# Editing a nanobody against a Crp/Fnr family transcriptional regulator

The target is a Crp/Fnr family transcriptional regulator from Gammaproteobacteria.

Target sequence: MDAFDQLRKIFSALSGDDRNALLRYATFLHHDGDGVKSGEVVEAAAKENPQGLLRPKNERVVMAIRRLSETYPMLNHDKLLKQSADLMSAHLVSGREAAEVIDELEEIFQSHYQIYIDE

Starting nanobody, numbered sequentially along the chain: EVQLVESGGGLVQPGGSLRLSCTTSTSFKGIATIGWYRQAPGKQRELVASISSLGRTKYADSMKGRFTISRDNARNTVFLEMNNLTTEDTAVYYCNALRLERDGDFKDYWGQGTQVTVSS

This is the structural model for those sequences.
Amino acid sequence: MDAFDQLRKIFSALSGDDRNALLRYATFLHHDGDGVKSGEVVEAAAKENPQGLLRPKNERVVMAIRRLSETYPMLNHDKLLKQSADLMSAHLVSGREAAEVIDELEEIFQSHYQIYIDE
Amino acid sequence: EVQLVESGGGLVQPGGSLRLSCTTSTSFKGIATIGWYRQAPGKQRELVASISSLGRTKYADSMKGRFTISRDNARNTVFLEMNNLTTEDTAVYYCNALRLERDGDFKDYWGQGTQVTVSS
Repeated sequence: MDAFDQLRKIFSALSGDDRNALLRYATFLHHDGDGVKSGEVVEAAAKENPQGLLRPKNERVVMAIRRLSETYPMLNHDKLLKQSADLMSAHLVSGREAAEVIDELEEIFQSHYQIYIDE
Repeated sequence: EVQLVESGGGLVQPGGSLRLSCTTSTSFKGIATIGWYRQAPGKQRELVASISSLGRTKYADSMKGRFTISRDNARNTVFLEMNNLTTEDTAVYYCNALRLERDGDFKDYWGQGTQVTVSS
């Protein structure tokens, strides 16, 4: 199953509110990829820090993906998006608990951040 | 490549304790989770315990209160303290690390395993 087919399956299983959240996340990622990226010079010692966003109680998985995207605006989007979608599918299709999936999402984002720091 | 080296296995009597160690060939940077799986003869490999890059621990229900996982980042080592062992804990214990590679894909790394045998 290619990534688009997987995303379509997930989107069709979401509630209206969660669809809107996923669309805002996808729009955020797409907008950052438009030629709006400045030619800012980023030195290795001036790497961006994560934002200090707190995890809400009883957070929904889609909202966690939005929060983590906002926490780590510097991160690579393609692989992270696929990995996030796989976890969303585990929640929606395989019935994994939201809190467990959100724990794993946080670990995935942190892992990508470590690679970013070491680049 | 990341190499994982387990140690601390052996023969122990029921009710006894062992401490397993897993040392990585590289720092824990990029490792999302590291931990222990075990496989008894004729059974599927199962999670025993894991610890994430953020310090979250996870234990299989059957290890309730008996096993403790910890991590020493300075020594690139993960420990599994096993207490009140029973014959049902007899298995090969494997260290596993889930590491994010530079291409953005996760890869599992496995050690060779260490035998734990609980018998009188």

Every structure and outcome here is a computed prediction, and nothing has been measured.

## 1. G30P

Placing proline in CDR1 with G30P is predicted to be harmless, with no real gain. The glycine only grazes the target's S111 and Q114, whereas the proline ring rests against target I115. Meanwhile the binder's K29 loses its salt bridge to target D118, so the changes may offset each other. The starting design stays in place.

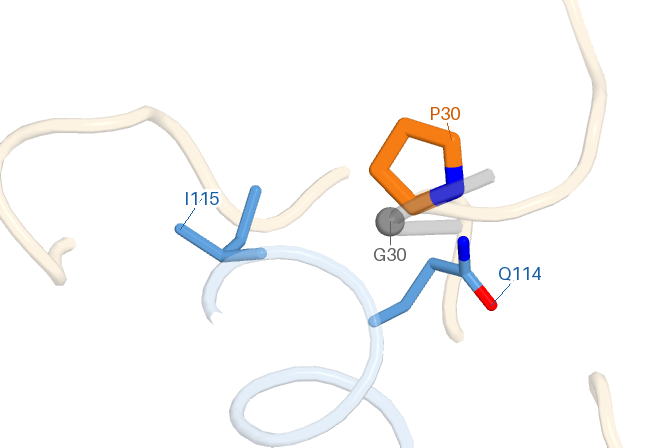
G30P near target Q114 and I115, with the old side chain gray, the new one orange and target residues blue. Throughout, dashed lines are the polar contacts of just the one model drawn; the text follows the consensus of the predictions, so the two can differ.

## 2. L54I

With L54I in CDR2, the variant is predicted to bind worse. The leucine lies against the target's helical E106, E107 and Q110, and with isoleucine the model cannot place the binder reliably. The two side chains are the same size, but isoleucine branches closer to the backbone, which suggests that shape matters here. Leucine stays.

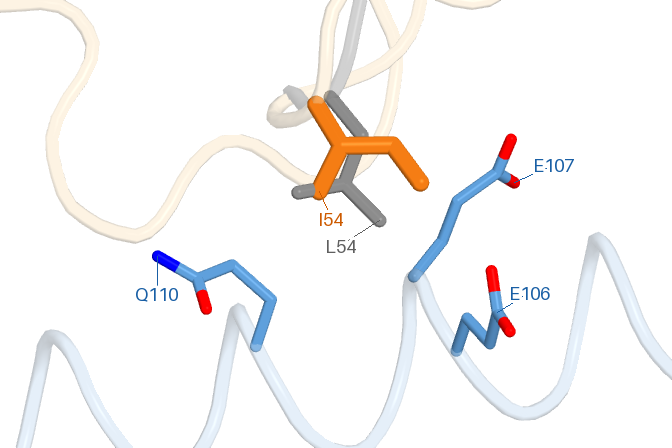
L54I with target E106, E107 and Q110.

## 3. S52R

S52R, also in CDR2, is predicted to be very harmful. The serine sits against target E107 and hydrogen-bonds to it. Arginine might seem a natural partner for glutamate, yet this variant has no dependable docked structure. A long side chain is probably hard to accommodate where a short one already reaches. The edit is dropped.

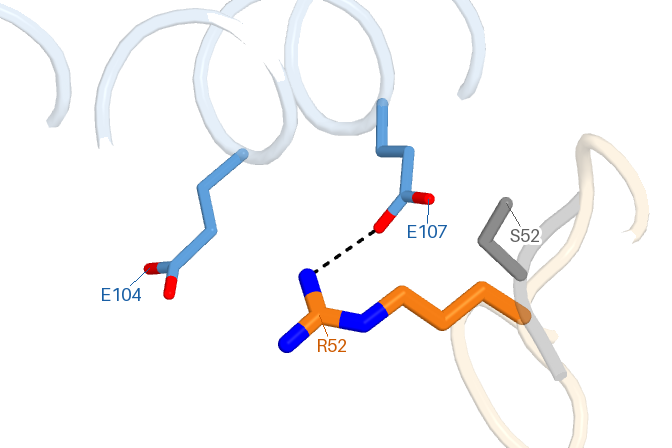
S52R with target E104 and E107.

## 4. S53N

The neighbouring edit, S53N, is predicted to be helpful. Serine makes only glancing contact with target E107 and Q110. Asparagine nestles against both and hydrogen-bonds to the backbone of E107 and to target S111, while the backbone of binder G30 also gains a bond to S111. An amide can both donate and accept hydrogen bonds, and its extra reach seems to suit this polar patch. This variant becomes the best design so far.

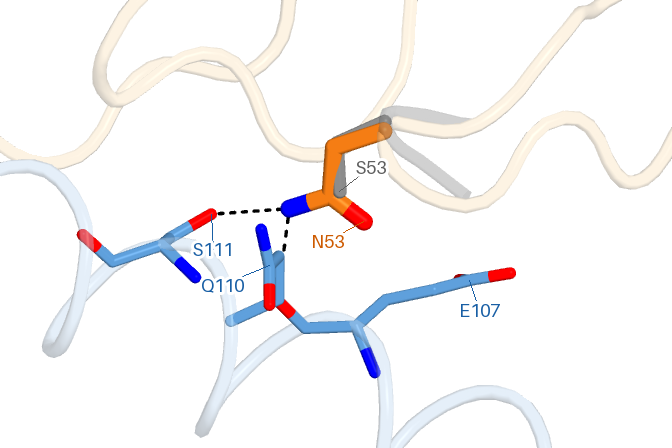
S53N with target E107, Q110 and S111.

## 5. D105G

D105G in CDR3 yields a variant predicted to bind worse than the best design so far. The aspartate leans on target K79 and forms a salt bridge with it, while glycine merely brushes target Q83. Binder G30 also loses its bond to target S111, and binder L100 slips off target I115. Removing the charge pair and adding flexibility may unsettle more than the edited position. D105 is kept.

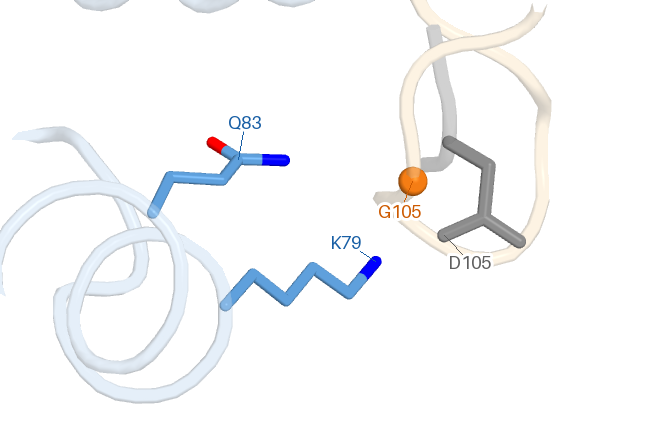
D105G with target K79 and Q83.

## 6. L100Y

The CDR3 edit L100Y is predicted to be strongly harmful. Leucine fits against the target's helical S111, H112 and I115, but tyrosine leaves the binding arrangement uncertain. Either the rigid ring or its polar hydroxyl could be responsible, and this variant cannot separate them. It is discarded.

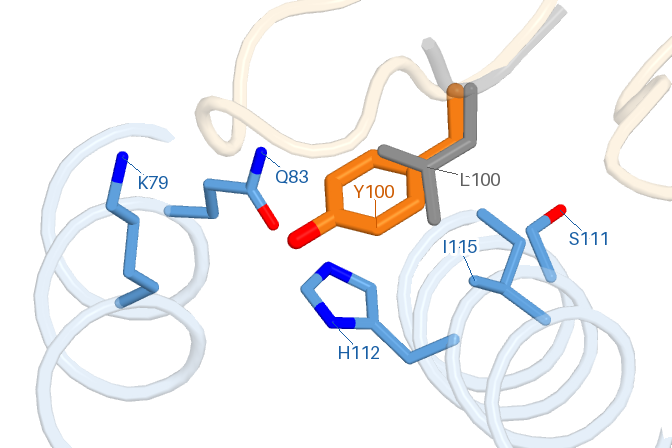
L100Y with target K79, Q83, S111, H112 and I115.

## 7. L100F

With L100F, the nanobody is predicted to bind far worse. Leucine's fit against target S111, H112 and I115 again gives way to an unreliable model. Phenylalanine has no hydroxyl, so the bulky, flat ring is the likelier problem in both variants. Leucine remains.

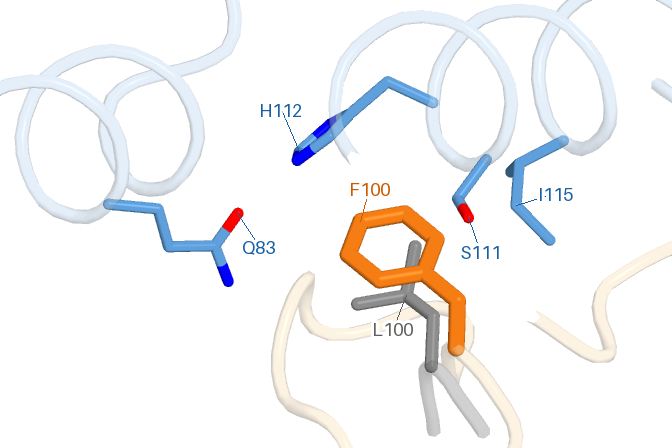
L100F with target Q83, S111, H112 and I115.

## 8. A32H

A32H in CDR1 is predicted to be very helpful. Alanine hardly reaches target E107 and S111, whereas histidine settles against E107 and I108 and hydrogen-bonds to S111. Its ring plausibly fills unused space while supplying a polar partner for the serine.

The gain comes even though binder K29 loses its contact and salt bridge with target D118, and binder G30 loses its bond to S111. Those interactions appear dispensable once histidine is present. The best design so far now carries S53N and A32H.

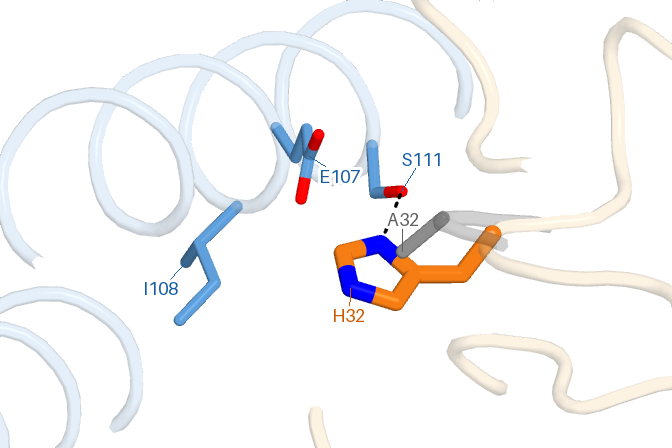
A32H with target E107, I108 and S111.

## 9. L100M

Changing the CDR3 leucine with L100M is predicted to be harmless, leaving binding about the same. Methionine covers target S111, H112 and I115 just as leucine does. Taken with the aromatic variants, this suggests that the site accepts a flexible, medium-sized hydrophobic side chain. With no advantage to methionine, L100 is retained.

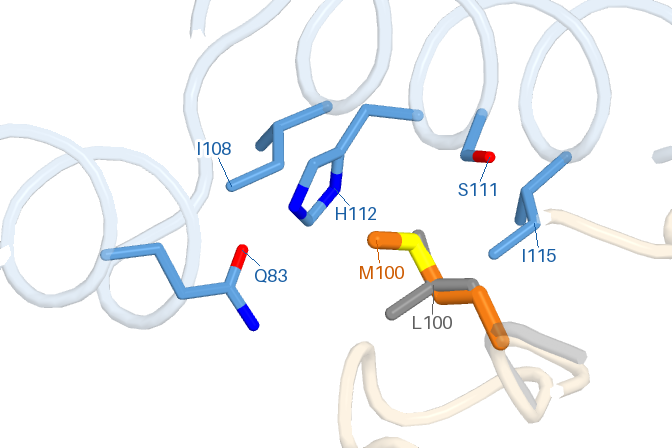
L100M with target Q83, I108, S111, H112 and I115.

## 10. G30V, L100P and G104L

Together, G30V in CDR1 and L100P and G104L in CDR3 are predicted to be very harmful. Beforehand, binder G30 grazes target Q114, L100 rests on target S111, H112 and I115, and the backbone of G104 hydrogen-bonds to target Q83. Afterwards, no trustworthy complex emerges. Proline restricts the backbone and replacing glycine can disfavor a tight turn, so CDR3 may be distorted, but no single edit can be blamed. None is kept.

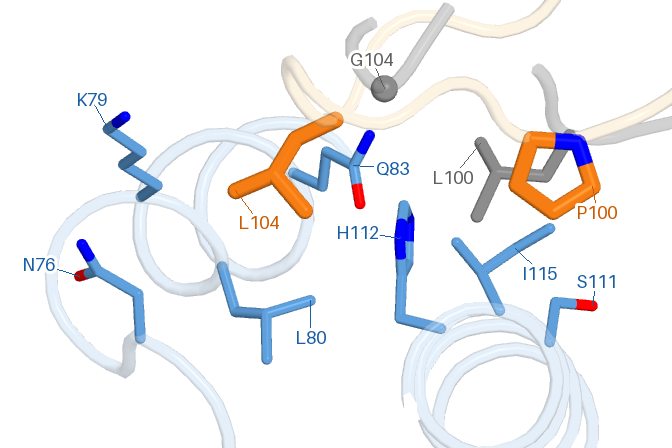
G104L and L100P with target residues including K79, Q83, S111, H112 and I115.

## 11. K58Y

The CDR2 variant K58Y is predicted to bind worse. In the best design so far, the lysine only just reaches target E104, and tyrosine finds no consistent partner. So small a change in contact does not explain the result well. Lysine forms salt bridges with target E100 and E104 in the starting design, so its charge may matter even at a distance. K58 stays.

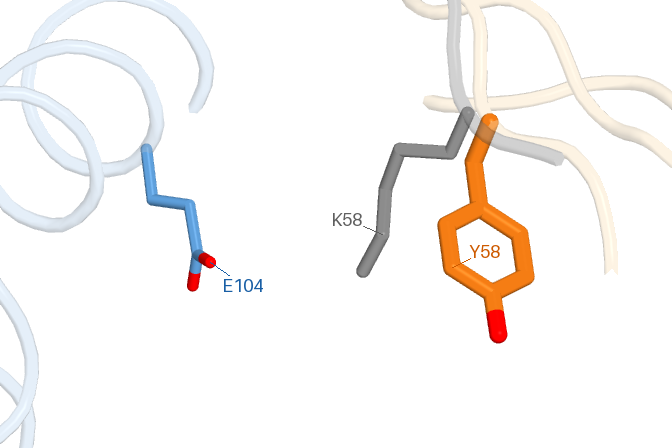
K58Y with target E104.

## 12. G30Q, G55D and L98R

Combining G30Q in CDR1, G55D in CDR2 and L98R in CDR3 is predicted to be helpful. Binder position 30 trades a faint contact with target Q114 for one with target D118, while binder positions 55 and 98 have no lasting target contact before or after.

The clearer change is at the binder's unedited R56. It regains a salt bridge with target D103 and hydrogen-bonds to that residue's backbone, although it also approaches the like-charged target R55. The edits may act indirectly by repositioning the loops, but none can be credited alone. All three are carried into the best design so far.

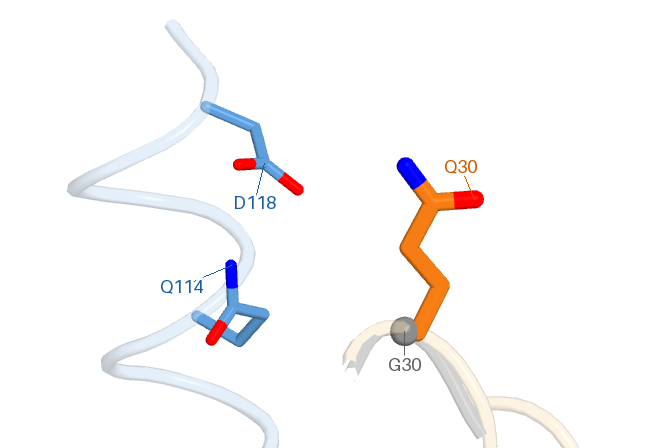
G30Q with target Q114 and D118.

## 13. L54E, D103W and F106S

A variant with L54E in CDR2 and D103W and F106S in CDR3 is predicted to bind much worse. Before the edits, binder L54 lies on target E106, E107 and Q110, the backbone of binder D103 bonds to target K79, and binder F106 sits against target Q83 and I108. After them, the model finds no convincing placement. A new glutamate among glutamates, a bulky tryptophan and the loss of phenylalanine's packing are all possible causes. The set is rejected.

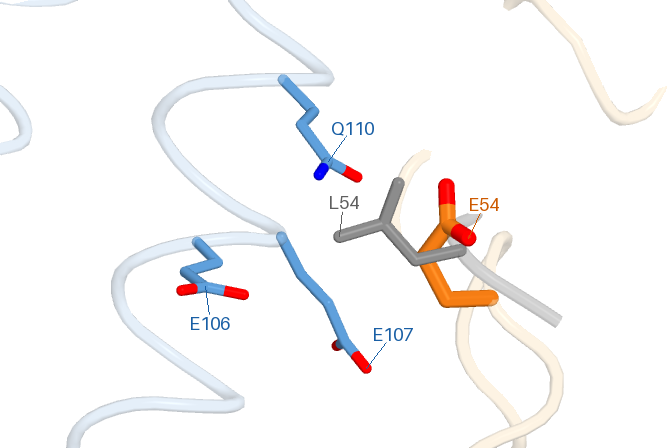
L54E with target E106, E107 and Q110.

## 14. S52R

Made on the current best design so far, S52R is predicted to be harmful. This time a complex is resolved, with arginine lying against target E107 and replacing serine's hydrogen bond with a salt bridge. However, binder H32 loses a hydrogen bond to the backbone of E107, and binder L54 comes away from target Q110. Binder K58 also leaves the like-charged target R96, which evidently does not compensate.

Both attempts are consistent with arginine being too large here: it seems to reach its partner only by displacing its neighbours. Serine stays.

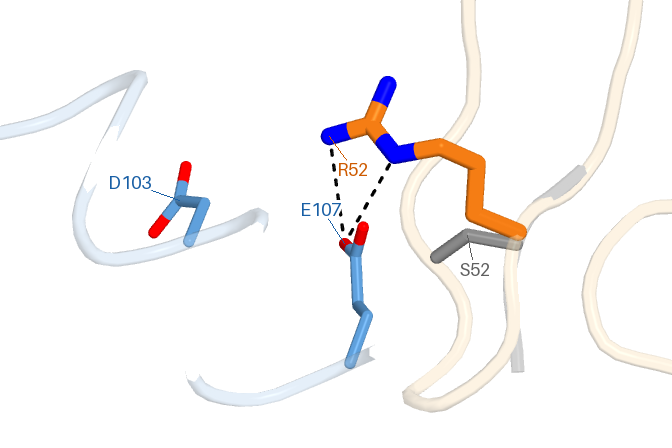
S52R with target D103 and E107, showing the old binder laid onto the new pose.

## 15. N53H

N53H in CDR2 is predicted to bind worse. Histidine preserves asparagine's packing against target E107 and Q110 and its bond to the E107 backbone, but lacks the bond to target S111. Binder H32 also loses its own bond to the E107 backbone. The larger ring probably cannot reproduce the amide's geometry, and N53 is retained.

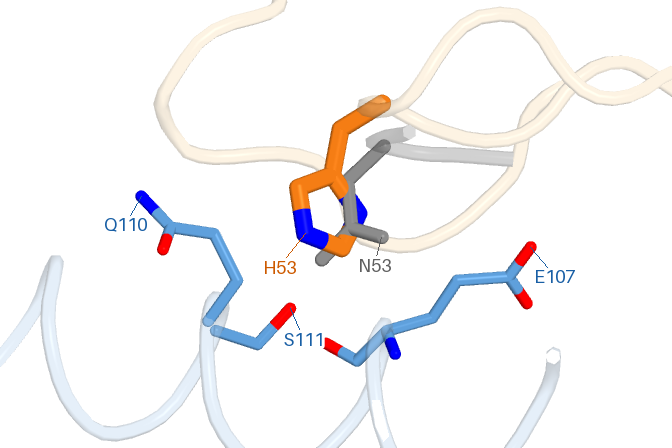
N53H with target E107, Q110 and S111, showing the old binder laid onto the new pose.

## 16. N53D

The edit N53D is predicted to be harmful. Aspartate still sits against target E107 and Q110 and bonds to target S111, now including its backbone, but the bond to the E107 backbone disappears. Although shaped like asparagine, a charged aspartate cannot donate a hydrogen bond to a backbone carbonyl, and it adds negative charge beside a glutamate. Either could explain the result. Asparagine stays.

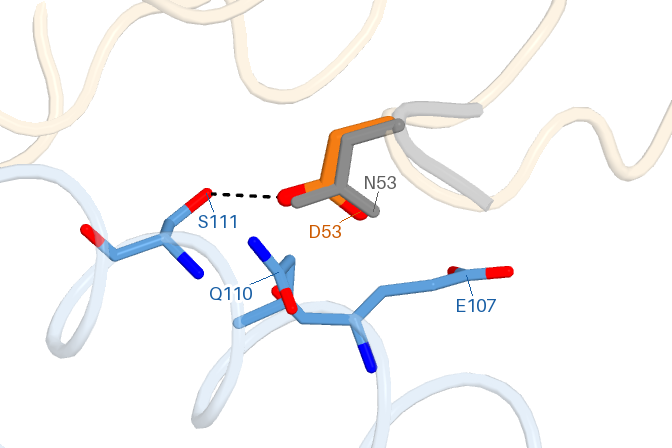
N53D with target E107, Q110 and S111.

## What the predictions favor

The best design overall is variant 12, carrying G30Q, A32H, S53N, G55D and L98R. It is predicted to bind far better than the starting nanobody, and its interface is modelled with confidence.

Final sequence: EVQLVESGGGLVQPGGSLRLSCTTSTSFKQIHTIGWYRQAPGKQRELVASISNLDRTKYADSMKGRFTISRDNARNTVFLEMNNLTTEDTAVYYCNARRLERDGDFKDYWGQGTQVTVSS

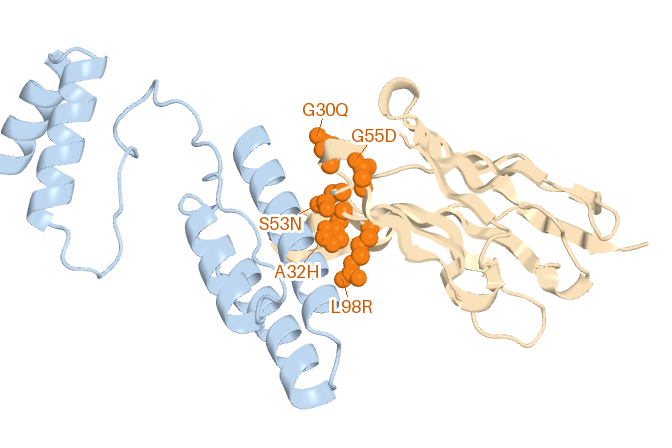
The final complex, with the target pale blue, the binder pale orange and side chains that differ from the start as orange spheres.

The predictions favor closely fitted polar side chains around target E107 and S111. On the binder, that means histidine at 32, a small serine at 52 and a neutral amide at 53, where asparagine outperforms serine, histidine and aspartate.

Hydrophobic packing surrounds this centre. Binder L54 covers target E106, E107 and Q110, while leucine or methionine at binder position 100 suits target S111, H112 and I115. Binder F106 meets target Q83 and I108, though it is never edited alone.

Complementary charges complete the modelled interface. Binder R56 pairs with target D103, E106 and E107, binder K58 with target E104, and binder D105 with target K79. The backbones of binder D103 and G104 bond to target K79 and Q83, respectively. The salt bridge from binder K29 to target D118 appears optional.

On the binder, the predictions argue against aromatic rings at 100, arginine at 52, isoleucine at 54, tyrosine at 58 and glycine at 105. They favor filling space beside the target's helical surface while preserving the contacts that neighbouring residues already make.